The target is a bacterial DUF4352 domain-containing protein.

Target sequence: MIDTNAQGTNEAGVTARVKSVTISDDATVLGVVLSFDSRATNYVELADADTYLSYGDNQRLHLRQIADNPYLRISNGQSLTGELVFPGAIPVDTKEISLVFNDGNEGSDTSAPGLVVTVPLAAQ

Starting minibinder sequence: LSRAARIALQELKEEYKHKLQDNKQNERDMVEQKRQALAESGAFSGREKRQRLREARKWFADLGRKEEKNIKKRYQRKVRRVLREAQ

Computed backbone of the complex, before any changes:
């Protein structure tokens, strides 16, 4: 498990912080805190469109859908703390990954905004 | 058009309908939250509260129309992706 403090925000009012990265043979798991504050809407969905972990050109692990929160909905004024699971393996010497929410959506989209968080990994 | 593609398009259509309903409910909820905040405020006269509520209704209606367009745009993009991948 790699401790990290990577963070990103978008114009819709989402803040995503990646606190940890655990790389295993069959999955990469990100410990996250996702928060949302808005005057426009009571919720956002961070996994309405393609949501994935990128570790290179066209090298992606897609988010495993959470059965009781399939769109990764966060209520206004709330935070979601948990783990995002990306089945598959990435190279152990990977220096950086990107967490991509709602690929192709604008960061100003009200209820399904795009967001990218770049997560530096410790050099091996 | 494959069976998998037809199923995916139907699921997108149902998703679209649900997101439109969520948008209308959100508009109503945001107006109600504003109404409650104004009712609890000691800072405004009754006339001021009514005026501010009218302004809030208009503002959230404008946001709801904008979000409806965004919901349709996102739906249309998802449909195009399904059709492209099906050929």
């Amino acid at each position: 498990m790699i401790d990290t403090n990577a963070q990103g925000t978008n114009e819709a009012g989402v803040t995503a912080r990646v606190k940890s990265v655990t790389i295993s043979d069959d999955a990469t798991v990100l410990g996250v805190v996702l928060s949302f504050d808005s005057r426009a809407t009571n919720y956002v969905e961070l996994a309405d469109a393609d949501t994935y972990l990128s570790y290179g050109d066209n090298q992606r692990l897609h988010l495993r859908q959470i059965a009781d929160n399939p769109y990764l909905r966060i209520s206004n004024g709330q935070s979601l703390t948990g783990e995002l699971v990306f089945p598959g393996a990435i190279p152990v010497d990977t220096k950086e990954i990107s967490l991509v929410f709602n690929d192709g959506n604008e960061g100003s989209d009200t209820s399904a905004p795009g967001l990218v968080v770049t997560v530096p990994l410790a050099a091996q | 058009l494959s069976r998998a593609a037809r199923i995916a398009l139907q699921e997108l259509k149902e998703e679209y309908k649900h997101k439109l309903q969520d948008n209308k409910q959100n508009e109503r909820d945001m107006v109600e939250q504003k109404r409650q905040a104004l009712a609890e405020s000691g800072a405004f006269s009754g006339r001021e509260k009514r005026q501010r509520l009218r302004e809030a209704r208009k503002w959230f209606a404008d946001l709801g129309r904008k979000e409806e367009k965004n919901i349709k745009k996102r739906y249309q993009r998802k449909v195009r992706r399904v059709l492209r991948e099906a050929q």

Nothing here is measured in a lab: every structure and outcome is a computer prediction.

Round 1. What does Asp29Ser + Asn70Tyr + Arg74Lys do to the starting binder? Asp29, in its first helix, grazes target Asn42, and Asn70, in its second, grazes target Asp109. Arg74, also in the second, forms salt bridges with target Asp48 and Asp109, hydrogen-bonds to Ser111 and rests against Ala112.

Prediction: Binding is far weaker in silico, with no reliable pose. Lysine may not reproduce arginine's broad hydrogen bonding, but no mutation can be singled out. The start remains the incumbent, the best design so far.

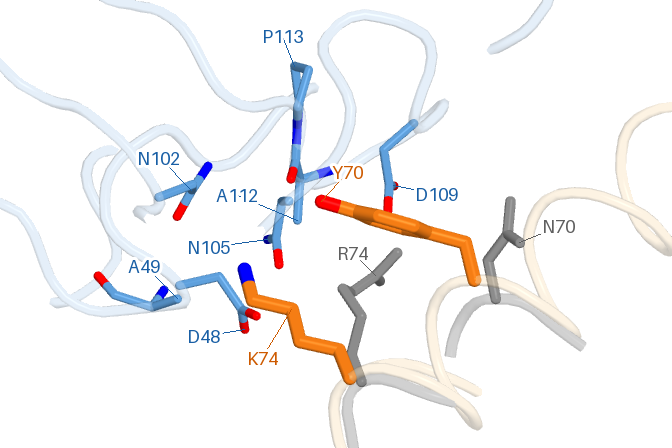
Arg74Lys and Asn70Tyr overlaid on the earlier pose near target Asp48 and Asp109, with old side chains gray, new ones orange and target residues blue. Here and below, any dashes link polar atoms that lie close in one sampled model; only those that persist from model to model count as bonds in the text.

Round 2. How does Asp22Tyr + Glu67His + Arg81Gly fare? First-helix Asp22 pairs with target Arg73. On the second helix, Glu67 hydrogen-bonds to target Ser111 but lies near the like-charged Asp109, and Arg81 pairs with target Asp50.

Prediction: It outperforms the start in silico and becomes the incumbent. In a shifted pose, Tyr22 packs against target Tyr43 and Arg73, His67 hydrogen-bonds to target Thr41 and touches Tyr43 and Ser111, and Gly81 has no lasting contact. Added packing and relief of charge repulsion may together outweigh the lost salt bridges.

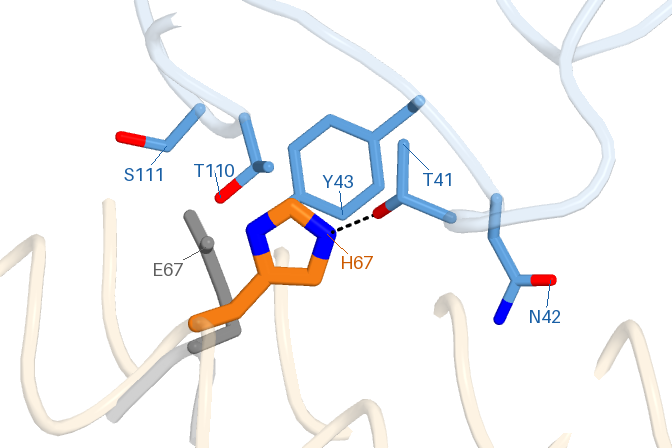
Glu67His by target Thr41, Tyr43 and Ser111, with the old binder overlaid on the new pose.

Round 3. What follows from Lys66Asn + His67Tyr + Ile71Val, all on the second helix? Lys66 has no stable partner, His67 meets target Thr41, Tyr43 and Ser111, and Ile71 only brushes target Tyr43.

Prediction: By the model, this variant is much less likely to bind, and its placement is uncertain. Tyrosine might crowd histidine's site, though either companion mutation could be responsible.

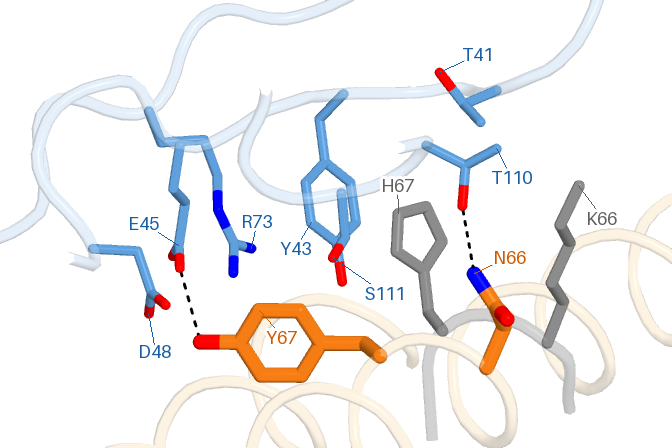
His67Tyr and Lys66Asn near target Thr41, Tyr43 and Ser111.

Round 4. What about Glu15Lys + Lys66Arg + Ile71Val? First-helix Glu15 lies against target Tyr71, near the like-charged Asp48. Lys66 and Ile71 contribute little direct contact.

Prediction: Predicted affinity falls sharply, and no dependable pose emerges. A lysine near Asp48 looks attractive on charge alone, but its effect is entangled with the others.

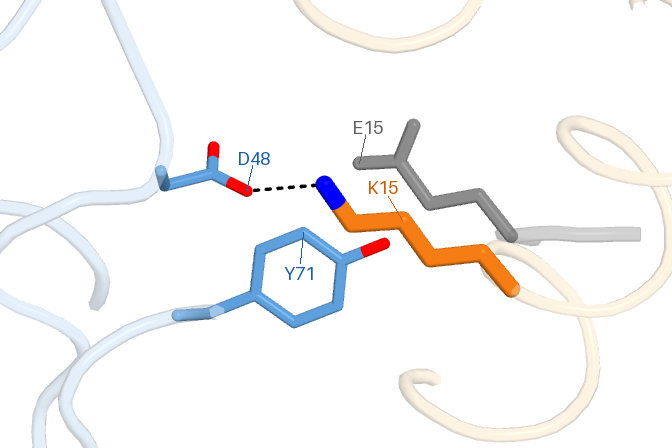
Glu15Lys beside target Asp48 and Tyr71.

Round 5. How does Tyr22Glu + Ile71Leu + Arg77Leu compare? Tyr22 packs against target Tyr43 and Arg73, while second-helix Ile71 and Arg77 skim target Tyr43 and Asn105, respectively.

Prediction: It underperforms badly in silico and cannot be placed confidently. Losing the aromatic ring at 22 is a plausible cause, though not isolated here.

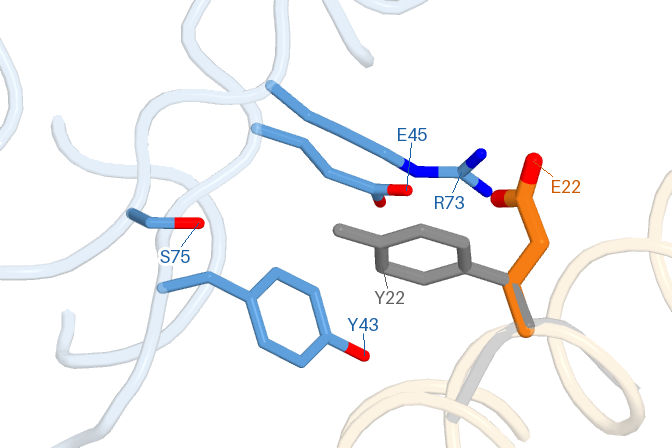
Tyr22Glu overlaid on the earlier pose near target Tyr43 and Arg73.

Round 6. What does Lys19Phe do alone? This first-helix lysine forms salt bridges with target Glu45 and Asp48 and packs against Glu45 and Tyr71.

Prediction: Modelled binding is much weaker, with no trustworthy pose. A phenyl ring cannot pair with carboxylates, so the acidic patch probably misses its positive partner.

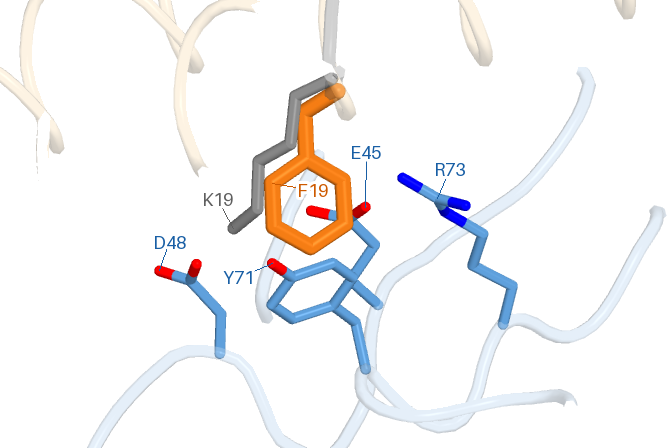
Lys19Phe overlaid on the earlier pose near target Glu45, Asp48 and Tyr71.

Round 7. What happens with Ile71Val by itself? The binder's isoleucine makes only glancing contact with target Tyr43.

Prediction: Predicted affinity drops steeply, and the pose becomes uncertain. The contacts do not explain this, although valine may support the binder's helices less well. This mutation alone could account for rounds 3 and 4, leaving their other mutations unjudged.

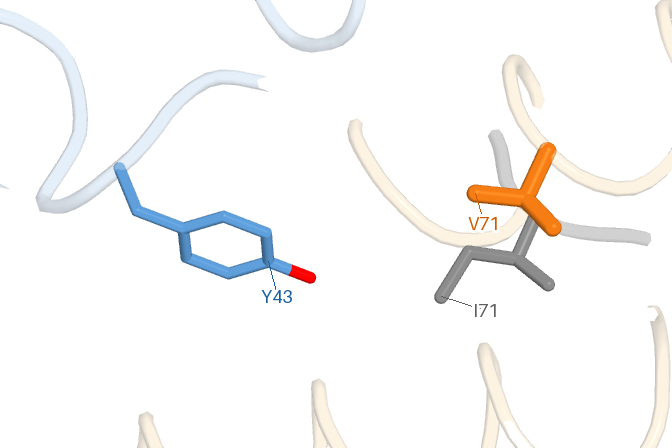
Ile71Val next to target Tyr43.

Round 8. What is the effect of Tyr22Glu + His67Glu? Both binder rings touch target Tyr43; Tyr22 also meets Arg73, and His67 meets Thr41 and Ser111.

Prediction: The model finds binding far less likely. The pose shifts, with Glu22 pairing with target Arg73 and Glu67 contacting target Thr110 and Ser111. The new acids lie near target Glu45 and Asp109, respectively, so repulsion may compound the lost ring packing.

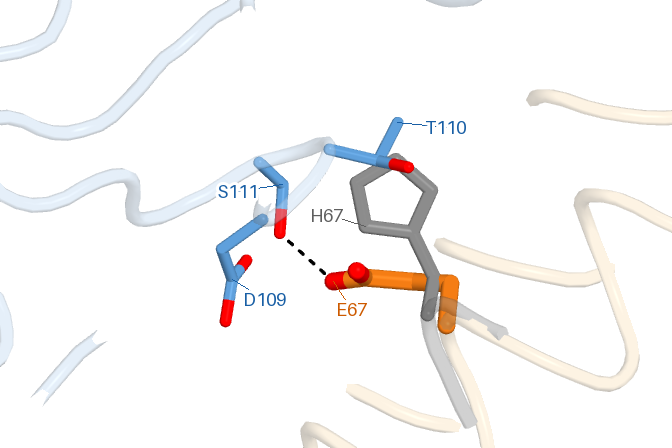
His67Glu by target Asp109, Thr110 and Ser111, with the old binder overlaid on the new pose.

Round 9. And Tyr22Glu alone, replacing the ring that lies against target Tyr43 and Arg73?

Prediction: Predicted binding is far weaker, with no settled pose. The chance of a salt bridge to Arg73 apparently cannot replace the ring's broad contact.

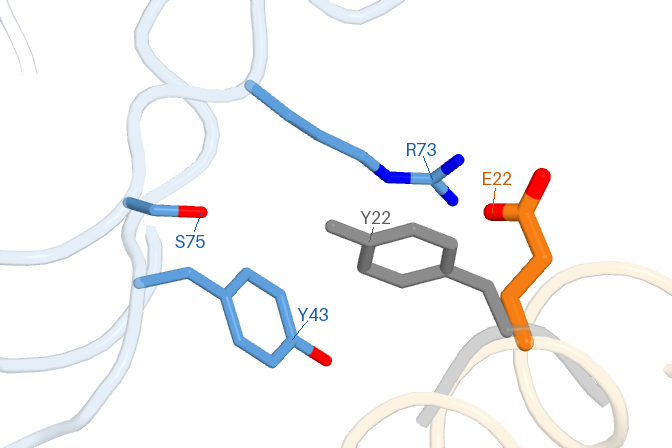
Tyr22Glu overlaid on the earlier pose near target Tyr43, Arg73 and Ser75.

Round 10. How does Lys19Gln + Lys66Asn fare? Lys19 bridges target Glu45 and Asp48, whereas Lys66 has no regular target contact.

Prediction: The pair greatly underperforms in silico and yields no reliable pose. Glutamine is polar but neutral, so lost charge at 19 is a likely cause, though Lys66Asn may contribute.

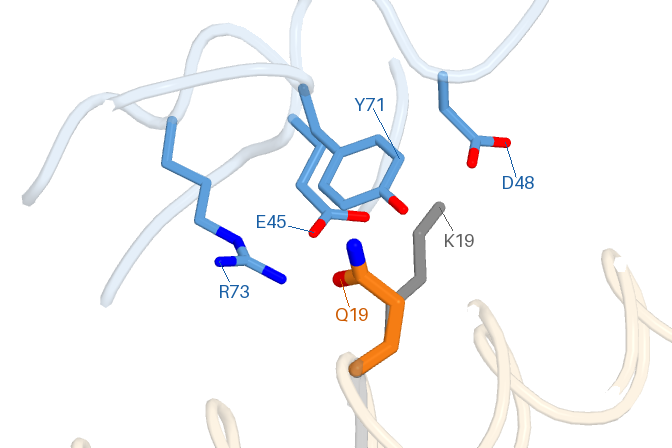
Lys19Gln overlaid on the earlier pose near target Glu45 and Asp48.

Round 11. What does Lys19Tyr do at the position facing target Glu45, Asp48 and Tyr71?

Prediction: Computed affinity falls a long way, and the binder's placement is unclear. A hydroxyl can donate a hydrogen bond, but seemingly cannot stand in for lysine's charge.

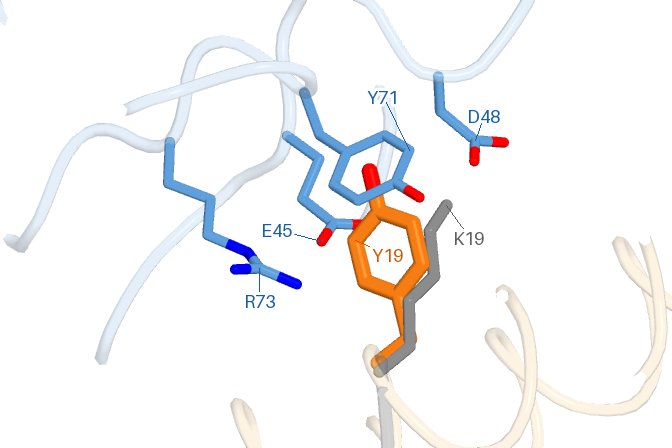
Lys19Tyr overlaid on the earlier pose near target Glu45, Asp48 and Tyr71.

Round 12. What about Lys19Ile, which puts a branched hydrocarbon where lysine meets those same target residues?

Prediction: This variant is much less likely to bind, by the model, and lacks a credible pose. Aromatic, polar and aliphatic replacements all remove the positive charge, which suggests that charge is what matters.

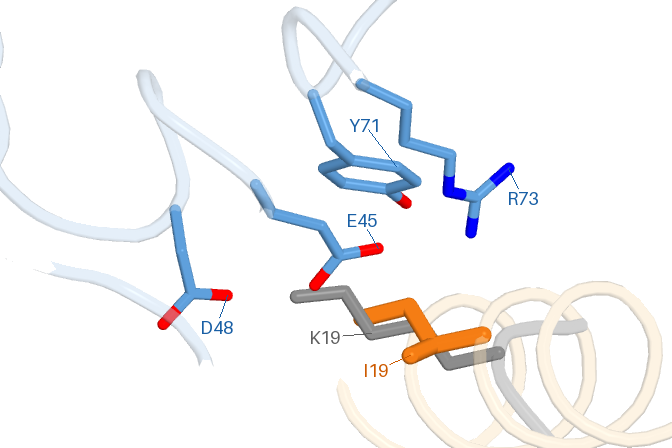
Lys19Ile overlaid on the earlier pose near target Glu45, Asp48 and Tyr71.

Round 13. What comes of Tyr22Asp + Met30Gln? Tyr22 covers target Tyr43 and Arg73, and Met30, further along the first helix, rests on target Asn42.

Prediction: Modelled binding weakens greatly. Asp22 regains its salt bridge to target Arg73 but sits near the like-charged Glu45, and Gln30 hardly reaches target Asn42. Both sites lose packing, and both may contribute.

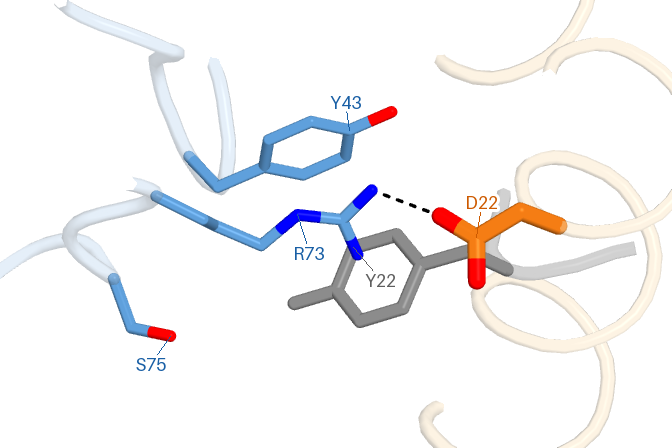
Tyr22Asp near target Tyr43, Arg73 and Ser75.

Round 14. What does Asn70Tyr do alone? In the incumbent, still the round 2 design, Asn70 packs against target Ser111.

Prediction: Predicted affinity rises, and this variant becomes the incumbent. Tyr70 keeps the Ser111 contact, perhaps covering that loop more fully. Elsewhere, binder Glu15, Asn26 and Gln33 gain hydrogen bonds to target Tyr71, Ser75 and Gln78, respectively, while some other contacts lapse, so the benefit may be indirect. The same mutation was part of round 1, with different companions and a different parent.

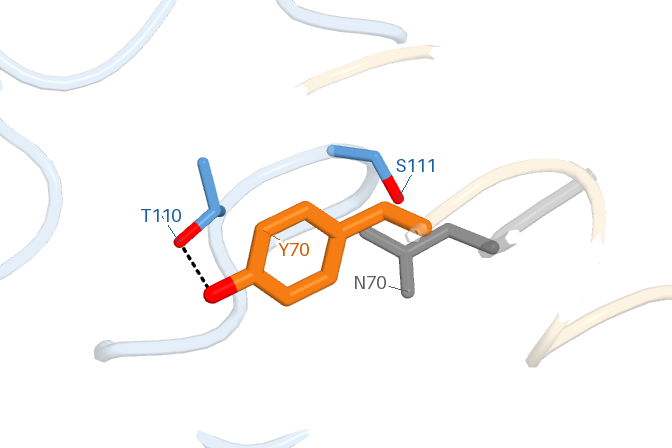
Asn70Tyr beside target Thr110 and Ser111.

Round 15. With Tyr70 in place, what does Tyr22Glu do? Tyr22 still lies against target Tyr43 and Arg73.

Prediction: It underperforms the incumbent by a wide margin in silico. Glu22 forms a salt bridge with target Arg73, but the pose shifts and the new bonds to target Ser75 and Gln78 disappear. The ring probably helps hold the binder in position.

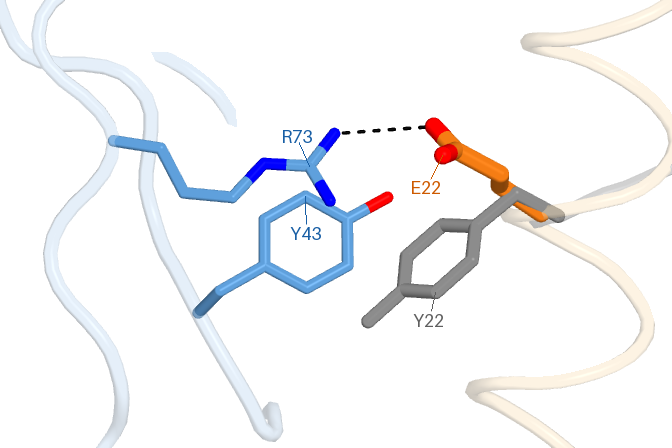
Tyr22Glu by target Tyr43 and Arg73, with the old binder overlaid on the new pose.

Round 16. How does Leu63Asn + Lys78Arg compare? On the second helix, Leu63 packs against target Ala40, Thr41 and Asn42, while Lys78 now scarcely touches target Asp48.

Prediction: Predicted binding is stronger, making this the incumbent. Asn63 stays against target Thr41 and Asn42, Arg78 hydrogen-bonds to the backbone of target Asp48, and binder Arg74 gains packing on Asp48. Asparagine may suit the polar loop and arginine may reach further, but their contributions cannot be separated.

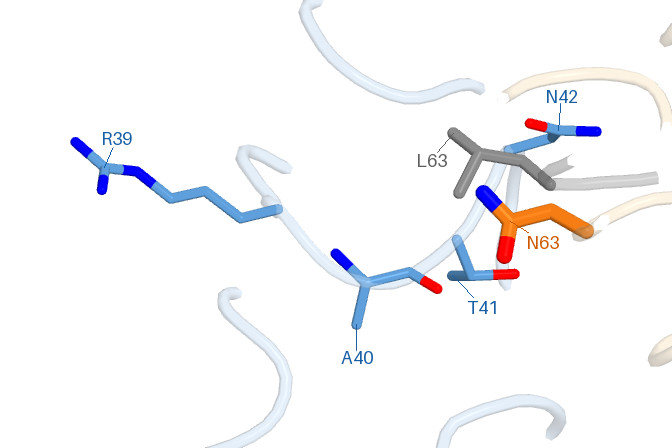
Leu63Asn beside target Arg39, Ala40, Thr41 and Asn42.

Round 17. What follows from Met30Gln + Tyr70Phe + Arg78Phe? Met30 now only brushes target Asn42 and Asn76, Tyr70 rests on target Ser111, and Arg78 bonds to the backbone of target Asp48.

Prediction: By the model, binding becomes far less likely, with no dependable pose. Both phenylalanines remove hydrogen-bonding groups near polar loops, a possible cause that cannot be separated from Met30Gln.

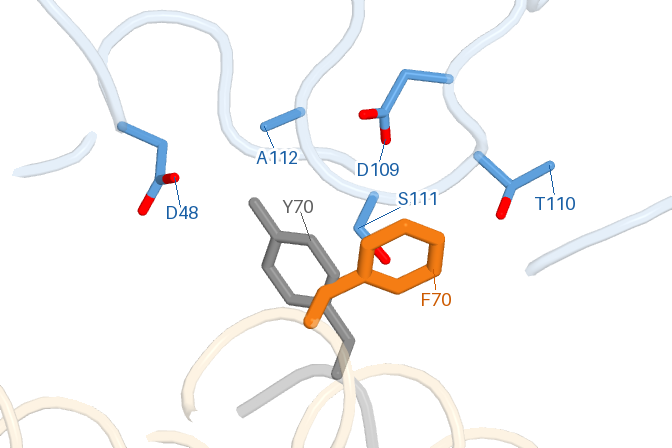
Tyr70Phe near target Asp109, Thr110 and Ser111.

Round 18. What does Glu15Gln + Lys19Gln + Arg74Leu do? Glu15 hydrogen-bonds to target Tyr71, Lys19 pairs with target Glu45 and Asp48, and Arg74 also pairs with Asp48.

Prediction: Predicted affinity plunges, and the binder cannot be placed reliably. Removing the positive partners of Asp48 is the likely reason, though no mutation is isolated.

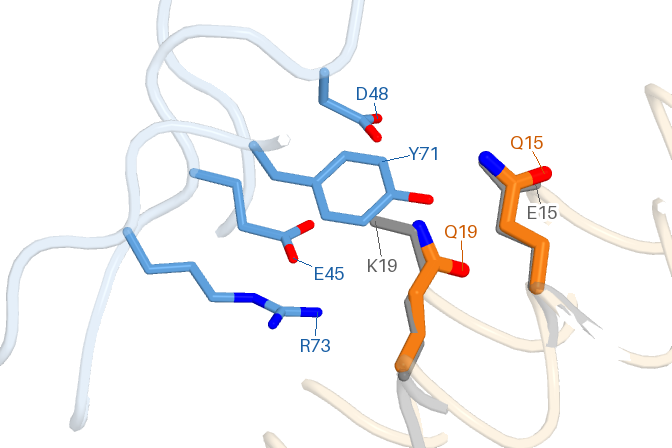
Lys19Gln and Glu15Gln overlaid on the earlier pose near target Glu45, Asp48 and Tyr71.

Round 19. How does His18Val + Ile71Tyr fare? First-helix His18 grazes target Arg73, and Ile71 grazes target Tyr43.

Prediction: Modelled binding is weaker. Val18 has no persistent contact, while the binder's new Tyr71 hydrogen-bonds to target Tyr43 and Glu45. Meanwhile, binder Asn26 loses its bond to target Ser75, and contacts around target Arg39 and Asn42 rearrange. That disturbance may outweigh the new bonds, and either mutation could be behind it.

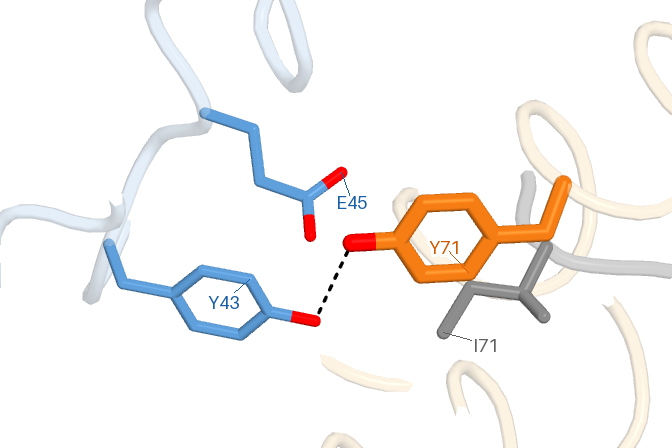
Ile71Tyr beside target Tyr43 and Glu45.

The best design overall comes from round 16 and carries Asp22Tyr + Leu63Asn + Glu67His + Asn70Tyr + Lys78Arg + Arg81Gly. It far outperforms the start in silico, and its interface is predicted with confidence.

Final sequence: LSRAARIALQELKEEYKHKLQYNKQNERDMVEQKRQALAESGAFSGREKRQRLREARKWFADNGRKHEKYIKKRYQRRVRGVLREAQ

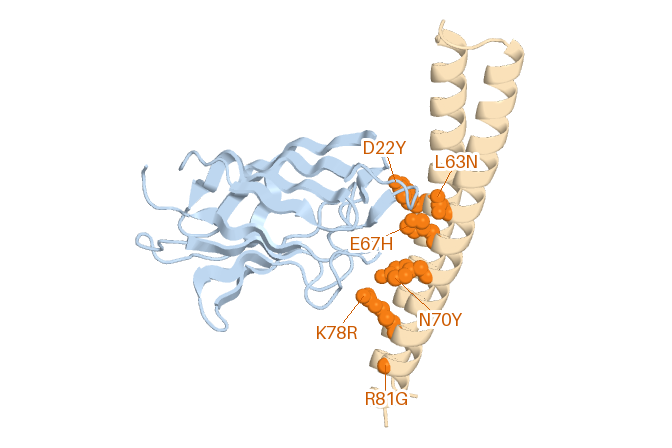
The whole final complex, with the target pale blue, the binder pale orange and side chains that differ from the start as orange spheres.

The predictions favor a binder that brings positive charge to the target's Glu45 and Asp48. Lys19 is the best-supported requirement, with Arg74 and Arg78 also engaging Asp48. They favor an aromatic Tyr22 across target Tyr43 and Arg73, and Tyr70 against target Ser111. His67 and Asn63 appear to suit the polar stretch around target Thr41, although each arrived with other mutations. Supporting contacts come from binder Glu15 on target Tyr71, Asn23 and Asn26 on target Tyr43, and Trp59 and Phe60 along the target loop from Arg39 to Asn42.

The predictions disfavor neutral side chains at binder position 19, acids at 22 even when they form a salt bridge, and probably an acid at 67 near target Asp109. They also favor keeping Ile71, where even valine is costly despite how little that position touches the target.